Scientist: The target is the DUF1456 domain-containing protein from Planctobacterium marinum, and the binder is a 64-residue minibinder.
Target sequence: MLLNDIFRRLRFALSLDNKATIAVFKLVDHDLDEEYLMNMMKKEDESGFLPCRDKTLCLFLDGLIVKNRGKQEGGPAPGLMAGQRLSNNDILRKIKIAQSYQQEDMMKILQLANFKIGKSELSALFRKPDHRSYRACGDQLLRNFLQGMVKKHRPDARTS
Starting binder, our first reference: METIIEILRRNIQRVHYDIAYLDDLLEKLKGGEYKRIRRIIIKEIKILEAYMKYLFKKLREEKQ

This is the structural model for those sequences.
Amino acid sequence: MLLNDIFRRLRFALSLDNKATIAVFKLVDHDLDEEYLMNMMKKEDESGFLPCRDKTLCLFLDGLIVKNRGKQEGGPAPGLMAGQRLSNNDILRKIKIAQSYQQEDMMKILQLANFKIGKSELSALFRKPDHRSYRACGDQLLRNFLQGMVKKHRPDARTS
Amino acid sequence: METIIEILRRNIQRVHYDIAYLDDLLEKLKGGEYKRIRRIIIKEIKILEAYMKYLFKKLREEKQ
Repeated sequence: MLLNDIFRRLRFALSLDNKATIAVFKLVDHDLDEEYLMNMMKKEDESGFLPCRDKTLCLFLDGLIVKNRGKQEGGPAPGLMAGQRLSNNDILRKIKIAQSYQQEDMMKILQLANFKIGKSELSALFRKPDHRSYRACGDQLLRNFLQGMVKKHRPDARTS
Repeated sequence: METIIEILRRNIQRVHYDIAYLDDLLEKLKGGEYKRIRRIIIKEIKILEAYMKYLFKKLREEKQ
């Protein structure tokens, strides 16, 4: 799953237009141009497509955390160094923090996408990578979580 | 004939692809044997990121 798809689905789930998205990046001192942003929203085979960088998605998620919660106690999360990957576990964790989701909220979101998960399985996704019980978040789980967020935050008449 | 805004946006897109390529290269060059070349690539990324910031600044100035 491309980072572009994750970025696009988050914007859709949270109803963030271009102006709001640019404002989120501004909270972490990152300037964007609206055309540049739209190029990251294009499909991979469209003229002008720009692949979303791990650093860019990380900045967006950190900007969402600042927007919704302000600076976190214990200091800001470390930024991504050049060449570092943003794992699906990191993405999920940053979404959880930004939205102030509890474990129960996360399970309900996945249930909205018809994805069942146990409490211990979900907790394992948030362990440190070197923990014995650590579980890597697969693309399927993240995709279903984002779809559940769409259903939760954009309840059409049919999804209520 | 391209406008100044079109030129700046094309350059931003080109620089973005250069950085994305270097990000991908660092992902492929994991390991202690690549320590020196990784450092060179990271330095180049930082230079390109600074240039990208400059291009965004110039773009804002042209749009005023």
Structures and outcomes alike are computed here, so every binding effect we discuss is a model's prediction, not an experimental finding.

Scientist: Start with Leu26Ala. Leu26 is in the binder's helix 1 and packs on the target's Ala82 and Gly83. Would you rate the edit positive, negative or null for predicted affinity?

Colleague: Negative, most likely, and by a large margin. The model no longer settles on a dependable placement for the binder, so there are no new contacts to read. A plausible reason is size: alanine keeps the apolar character but offers much less surface to Ala82 and Gly83. The reference stays as it is.

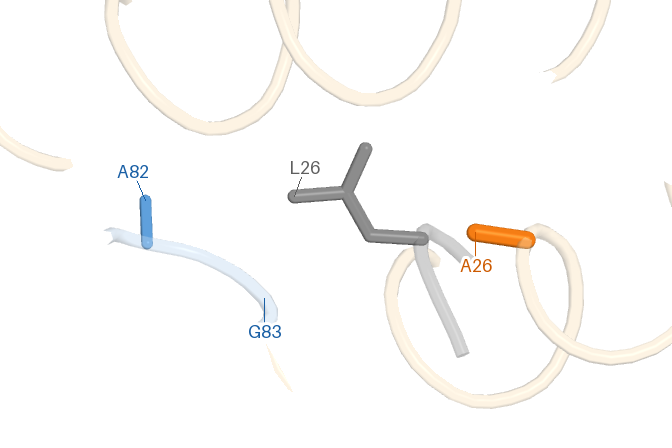
Close-up of Leu26Ala laid onto the earlier design's pose, with the old side chain in gray, the new one in orange and the target's Ala82 and Gly83 in blue. These views use one predicted model apiece and draw its polar contacts as dashes; some don't hold up in repeat predictions, and the text doesn't count them.

Scientist: Next, Arg9Ile, also in helix 1. Arg9 forms a salt bridge with the target's Asp33 and packs on its Glu35. Is this variant predicted to be the better binder?

Colleague: No, it is predicted far worse, and again no trustworthy pose comes out. Isoleucine carries no charge, so it cannot pair with Asp33, which probably matters beside two acidic residues. We keep the starting design.

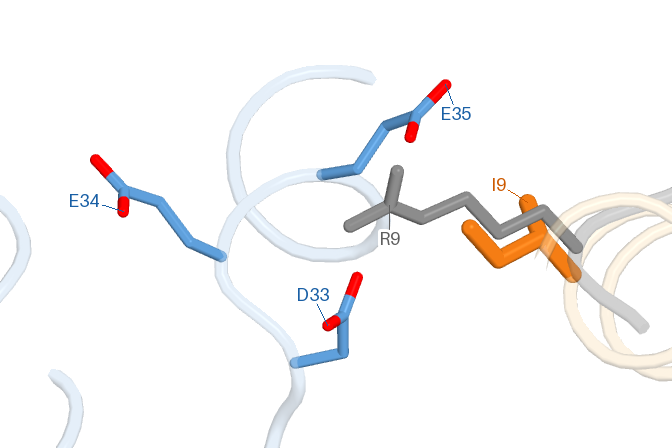
Close-up of Arg9Ile with the target's Asp33, Glu34 and Glu35.

Scientist: Now helix 2, with Ile45Phe. Ile45 packs on the target's Ala82. How does the edit affect the predicted favourability of binding?

Colleague: It goes down sharply, and the binder's position becomes uncertain. Phenylalanine is just as apolar but bulkier, so the likely problem is fitting it into the space isoleucine occupies. That is an inference, since no reliable contacts are available to confirm it. The reference is unchanged.

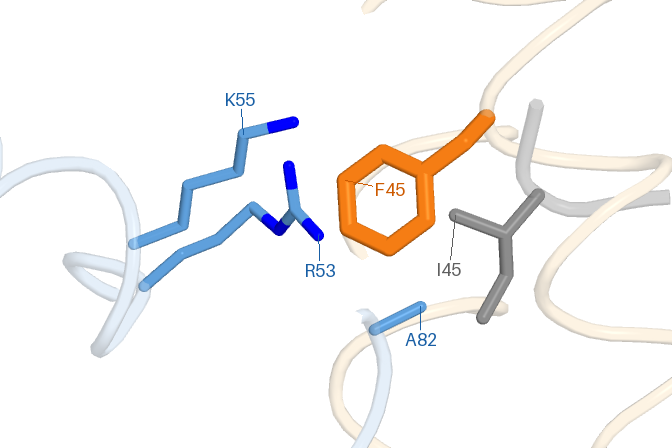
Close-up of Ile45Phe laid onto the earlier design's pose, with the target's Arg53, Lys55 and Ala82.

Scientist: Further along helix 2, Phe56 packs on the target's Asp33 and Tyr36. Is the Phe56His variant worth pursuing for binding?

Colleague: No, it is expected to bind much worse, with no well-defined placement. Histidine is still aromatic, but it is smaller and more polar, so it probably makes a poorer packing partner for Tyr36. Phe56 stays.

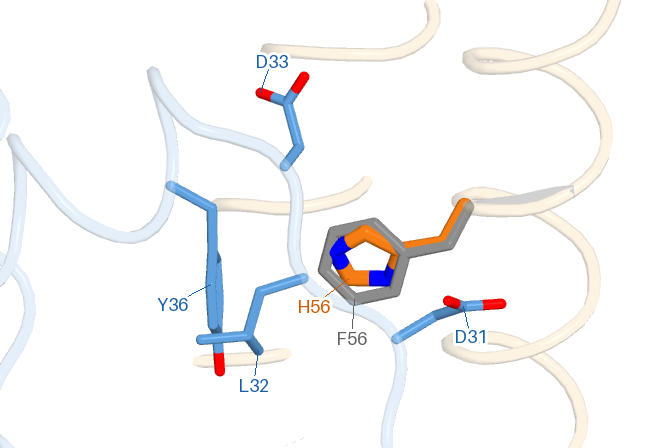
Close-up of Phe56His laid onto the earlier design's pose, with the target's Asp31, Leu32, Asp33 and Tyr36.

Scientist: Back in helix 1, Glu27 packs on the target's Arg85 and forms a salt bridge with it. Would you call Glu27Lys positive, negative or null for predicted affinity?

Colleague: Negative, most likely, and strongly so. The predicted pose is lost here too. The edit swaps an attractive charge for a repulsive one, since lysine and Arg85 are both positive, and that is the simplest explanation. The reference keeps Glu27.

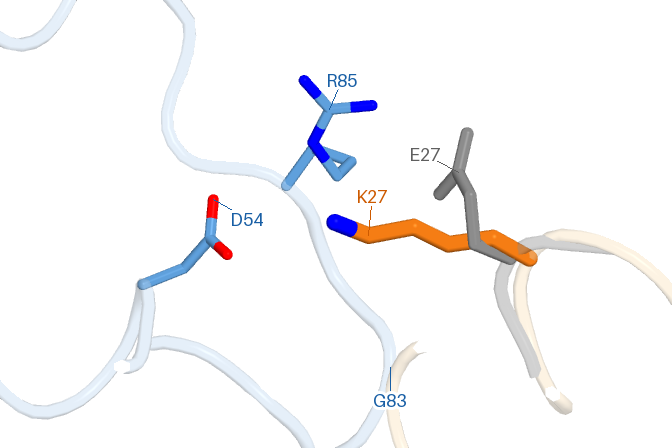
Close-up of Glu27Lys laid onto the earlier design's pose, with the target's Asp54, Gly83 and Arg85.

Scientist: Here is a double edit in helix 2, Glu49Ala/Phe56His. Glu49 forms salt bridges with the target's Arg53 and Lys55, while Phe56 packs on Asp33 and Tyr36. Is this variant predicted to be the better binder?

Colleague: No, predicted far worse, without a usable pose. Phe56His alone already gives that result, so this variant can't show how much Glu49Ala adds. Alanine does remove the charge that pairs with Arg53 and Lys55, which is unlikely to help. Neither edit is carried forward.

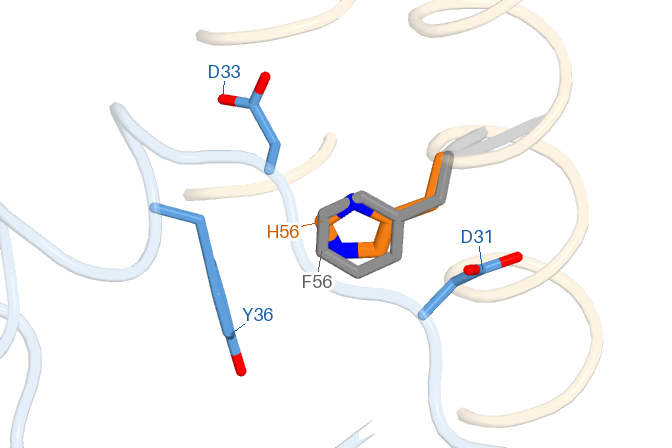
Close-up of Phe56His from the Glu49Ala/Phe56His variant, laid onto the earlier design's pose, with the target's Asp31, Asp33 and Tyr36.

Scientist: Return to position 9 with Arg9Lys. The arginine being replaced bridges to Asp33 and packs on Glu35; lysine has the same charge. What happens to the predicted favourability of binding?

Colleague: It goes down, by a large amount, and the placement is again unreliable. So a positive charge alone doesn't seem to be enough at this position. Arginine's larger head group may suit the acidic pair better, though no contacts are available to test that. Arg9 remains.

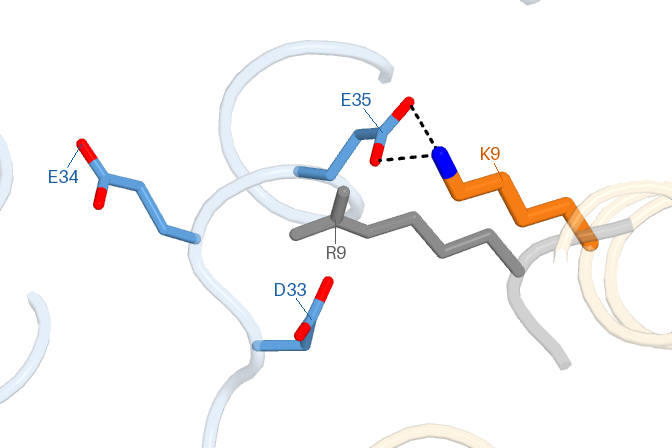
Close-up of Arg9Lys with the target's Asp33, Glu34 and Glu35.

Scientist: Ile42, in helix 2, packs on the target's Ala82. Is Ile42Thr worth pursuing for binding?

Colleague: Not for binding; the prediction is about the same. Thr42 still packs on Ala82. Ala82 is a small partner, so a smaller, more polar side chain may be able to cover it nearly as well. With no gain, the starting design remains the reference.

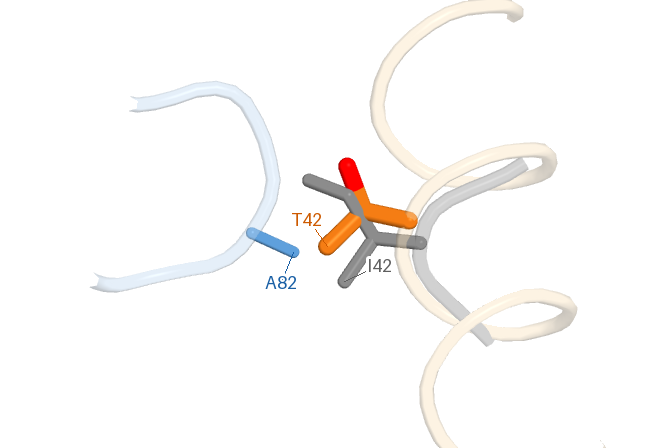
Close-up of Ile42Thr with the target's Ala82.

Scientist: Met52Gln is also in helix 2, where Met52 packs on the target's Tyr36. Positive, negative or null for predicted affinity?

Colleague: Positive, most likely, by a clear margin. Gln52 has only a marginal contact with Tyr36, while the binder's Phe56 now also packs on the target's Leu32. The contacts don't fully explain the gain; perhaps a polar side chain is simply more at ease where so little is buried. Met52Gln is carried forward into the new reference.

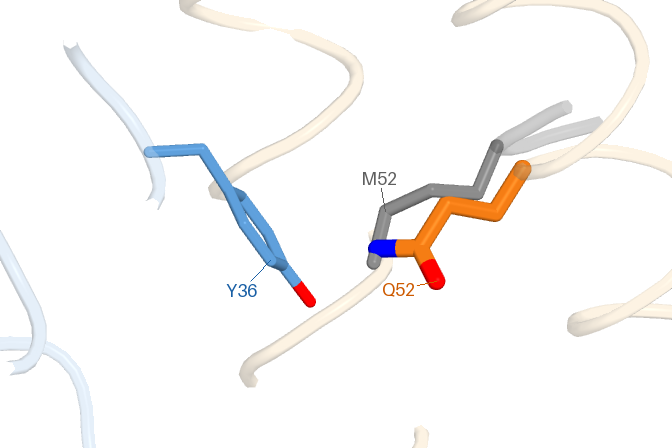
Close-up of Met52Gln with the target's Tyr36.

Scientist: On that reference, take Glu44Arg in helix 2. Glu44 has no steady contact with the target. Is the variant predicted to be the better binder?

Colleague: Yes, predicted better, again clearly. Yet Arg44 has no steady target contact either, so the contacts offer no explanation, and I'd leave the cause open. The edit is kept, and the reference now carries Met52Gln and Glu44Arg.

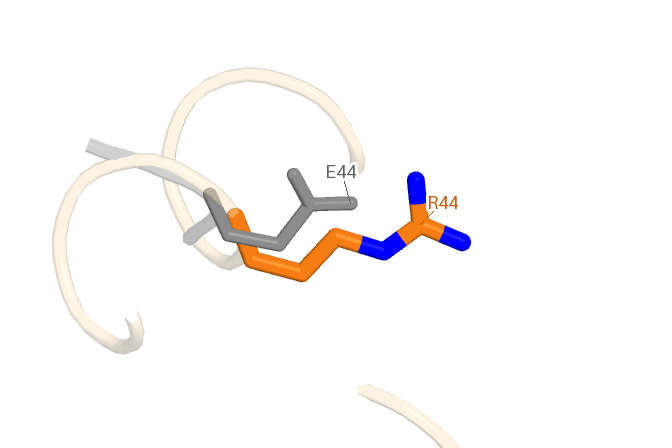
Close-up of Glu44Arg, with no target residue close enough to be drawn.

Scientist: Now a pair, Glu27Tyr/Lys63Met. Glu27 packs on and bridges to the target's Arg85; Lys63, near the end of helix 2, forms a salt bridge with Asp33. How is the predicted favourability of binding affected?

Colleague: It goes up, by a large amount, and the binder shifts on the target. Tyr27 still packs on Arg85, and the binder's Asp24 now forms a salt bridge with that arginine. Gln13 packs on Gly48 and hydrogen-bonds to the backbone of Phe49. Met63 only grazes Glu35. In exchange, Arg9 loses its bridge to Asp33 and its packing on Glu35, and Ile12 leaves Tyr36. Tyrosine's aromatic ring probably suits Arg85 while Asp24 supplies the charge, but the two edits come together, so neither can claim the gain. Both join the reference.

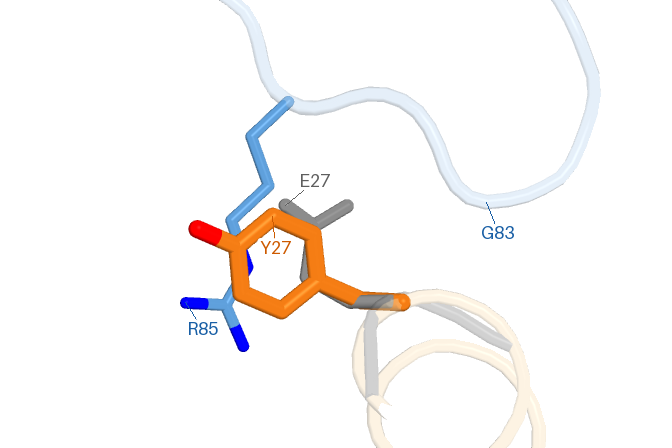
Close-up of Glu27Tyr, with the old binder laid onto the new pose and the target's Gly83 and Arg85.

Scientist: In this new pose, Arg60 in helix 2 forms a salt bridge with the target's Asp33. Is Arg60Asn worth pursuing for binding?

Colleague: Not for binding; it is predicted to be essentially unchanged. Asn60 replaces the salt bridge with a hydrogen bond to Asp33, and Gln13 also packs on Leu50. Keeping a polar partner for Asp33 may be what offsets the lost charge. The reference keeps Arg60.

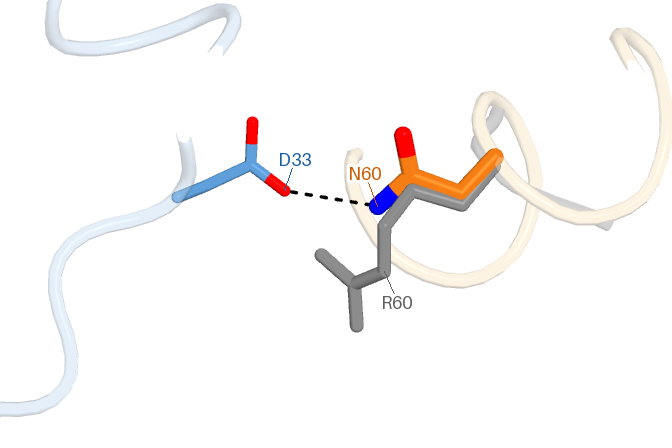
Close-up of Arg60Asn with the target's Asp33.

Scientist: And Arg60Glu, which reverses the charge that pairs with Asp33? Positive, negative or null for predicted affinity?

Colleague: Null, most likely. Glu60 has no steady target contact, as expected for an acid near an acid. However, the binder's Lys53 now forms a salt bridge with Asp33 and hydrogen-bonds to the backbone of Asp31, which may compensate. Arg60 stays in the reference.

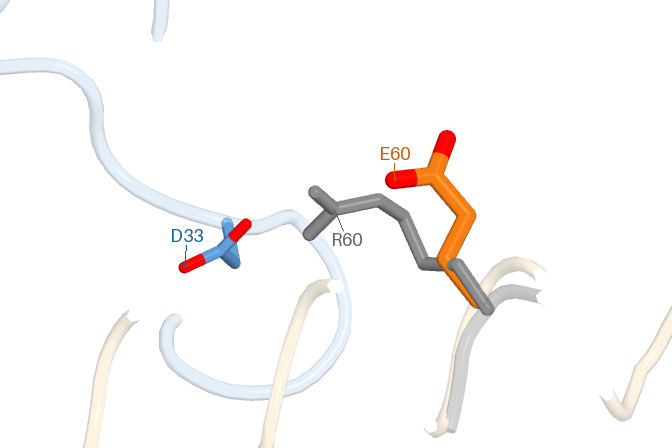
Close-up of Arg60Glu with the target's Asp33.

Scientist: Met63 has only a slight contact with the target's Glu35. Is the Met63Trp variant predicted to be the better binder?

Colleague: No, predicted comparable. Trp63 touches Glu35 just as lightly, so the extra aromatic surface appears to find little to pack against. Met63 is retained.

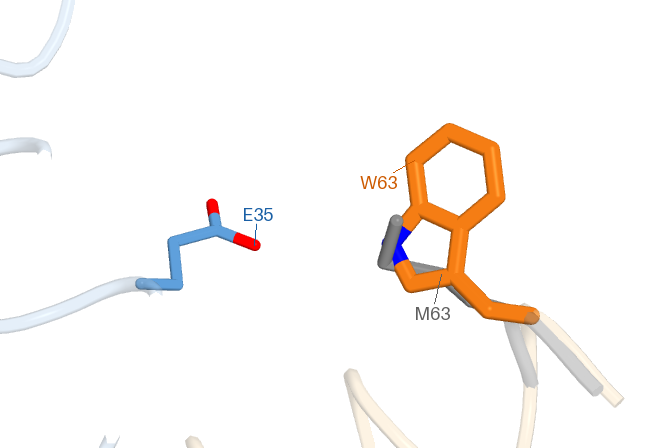
Close-up of Met63Trp with the target's Glu35.

Scientist: Another pair, Gln13Arg/Phe56Gln. Gln13 packs on the target's Gly48 and hydrogen-bonds to the backbone of Phe49; Phe56 packs on Asp33, Glu35 and Tyr36. What does this do to the predicted favourability of binding?

Colleague: It goes down, by a lot. Arg13 forms a salt bridge with Glu35 and packs on Leu50, while Gln56 packs on Asp31 and Leu32 and hydrogen-bonds to the backbone of Asp33. Arg9 regains Asp33 and Glu35, and Ile12 regains Tyr36. Against that, Arg38 loses its hydrogen bond to the backbone of Ala82, Leu59 its packing on Glu35, and Arg60 its bridge to Asp33. Losing the aromatic side chain at 56 is a plausible cause, but the pair doesn't separate the two edits. The reference holds.

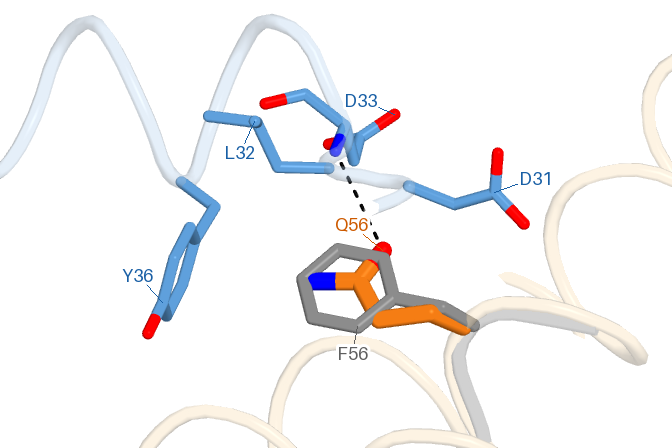
Close-up of Phe56Gln from the Gln13Arg/Phe56Gln variant, with the old binder laid onto the new pose and the target's Asp31, Leu32, Asp33 and Tyr36.

Scientist: Then Gln13Leu/Tyr27Arg. Gln13 has the Gly48 and Phe49 contacts you describe, and Tyr27 packs on the target's Arg85. Is this variant worth pursuing for binding?

Colleague: No, it is predicted to bind far worse, and the pose shifts. Leu13 packs on Leu50. Arg27 bridges to Asp54, hydrogen-bonds to the backbone of Gly83 and packs on Gly83 and Arg85, but it also sits close to Arg85 with the same charge. Arg9 and Ile12 regain their earlier contacts, whereas Asp24 loses Arg85, His16 loses Pro51 and Arg38 loses the Ala82 backbone. Repulsion at Arg85 may contribute, though the share due to Leu13 is unknown. Neither edit is kept.

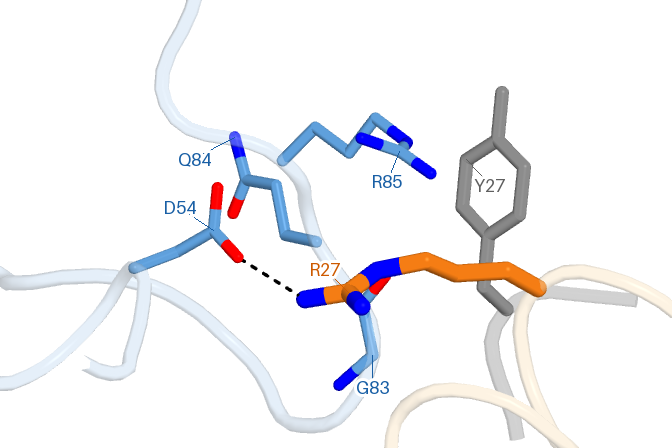
Close-up of Tyr27Arg from the Gln13Leu/Tyr27Arg variant, with the target's Asp54, Gly83, Gln84 and Arg85.

Scientist: So which design is best overall?

Colleague: The reference carrying Met52Gln, Glu44Arg and Glu27Tyr/Lys63Met, predicted far better than the start.
Best design sequence: METIIEILRRNIQRVHYDIAYLDDLLYKLKGGEYKRIRRIIIKRIKILEAYQKYLFKKLREEMQ

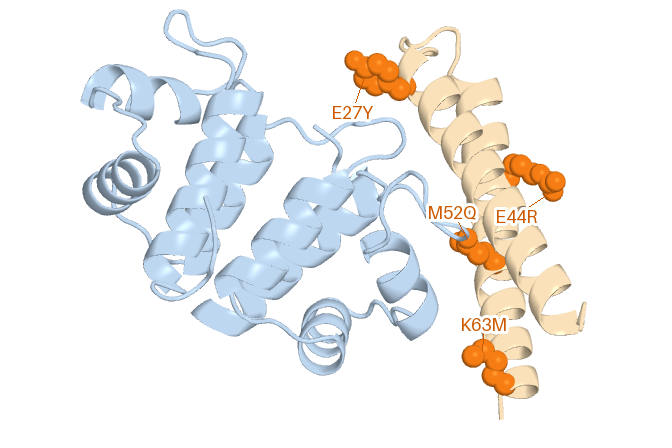
The whole final complex, with the target in pale blue, the binder in pale orange and the side chains that differ from the start as orange spheres.

Scientist: What does this target want from a binder?

Colleague: The predictions favor a few well-matched positions. Near Ala82 and Gly83, keep an apolar side chain of the right size: leucine at 26 rather than alanine, and isoleucine at 45 rather than phenylalanine. Position 42 is more forgiving, accepting isoleucine or threonine. Keep phenylalanine at 56, by Asp33 and Tyr36; histidine fails there alone, and glutamine fails alongside another edit.

Charge needs equal care. At 9, arginine is favored near Asp33 and Glu35, where both isoleucine and lysine do badly in the starting design. In the best design it bridges to Glu35 instead of Asp33. Facing Arg85, avoid a positive side chain at 27: lysine fails alone and arginine fails in a pair. Tyrosine there, with Asp24 supplying the negative charge, belongs to the best design, though its gain is shared with Met63.

Keeping Gln13 by Gly48 and Phe49 looks sensible, but its replacements are tested only in pairs. The same caution applies to Glu49, which bridges to Arg53 and Lys55. Position 60 tolerates arginine, asparagine or glutamate, and 63 takes methionine or tryptophan equally well. Glutamine at 52 and arginine at 44 are both favored, for reasons the contacts leave largely unexplained.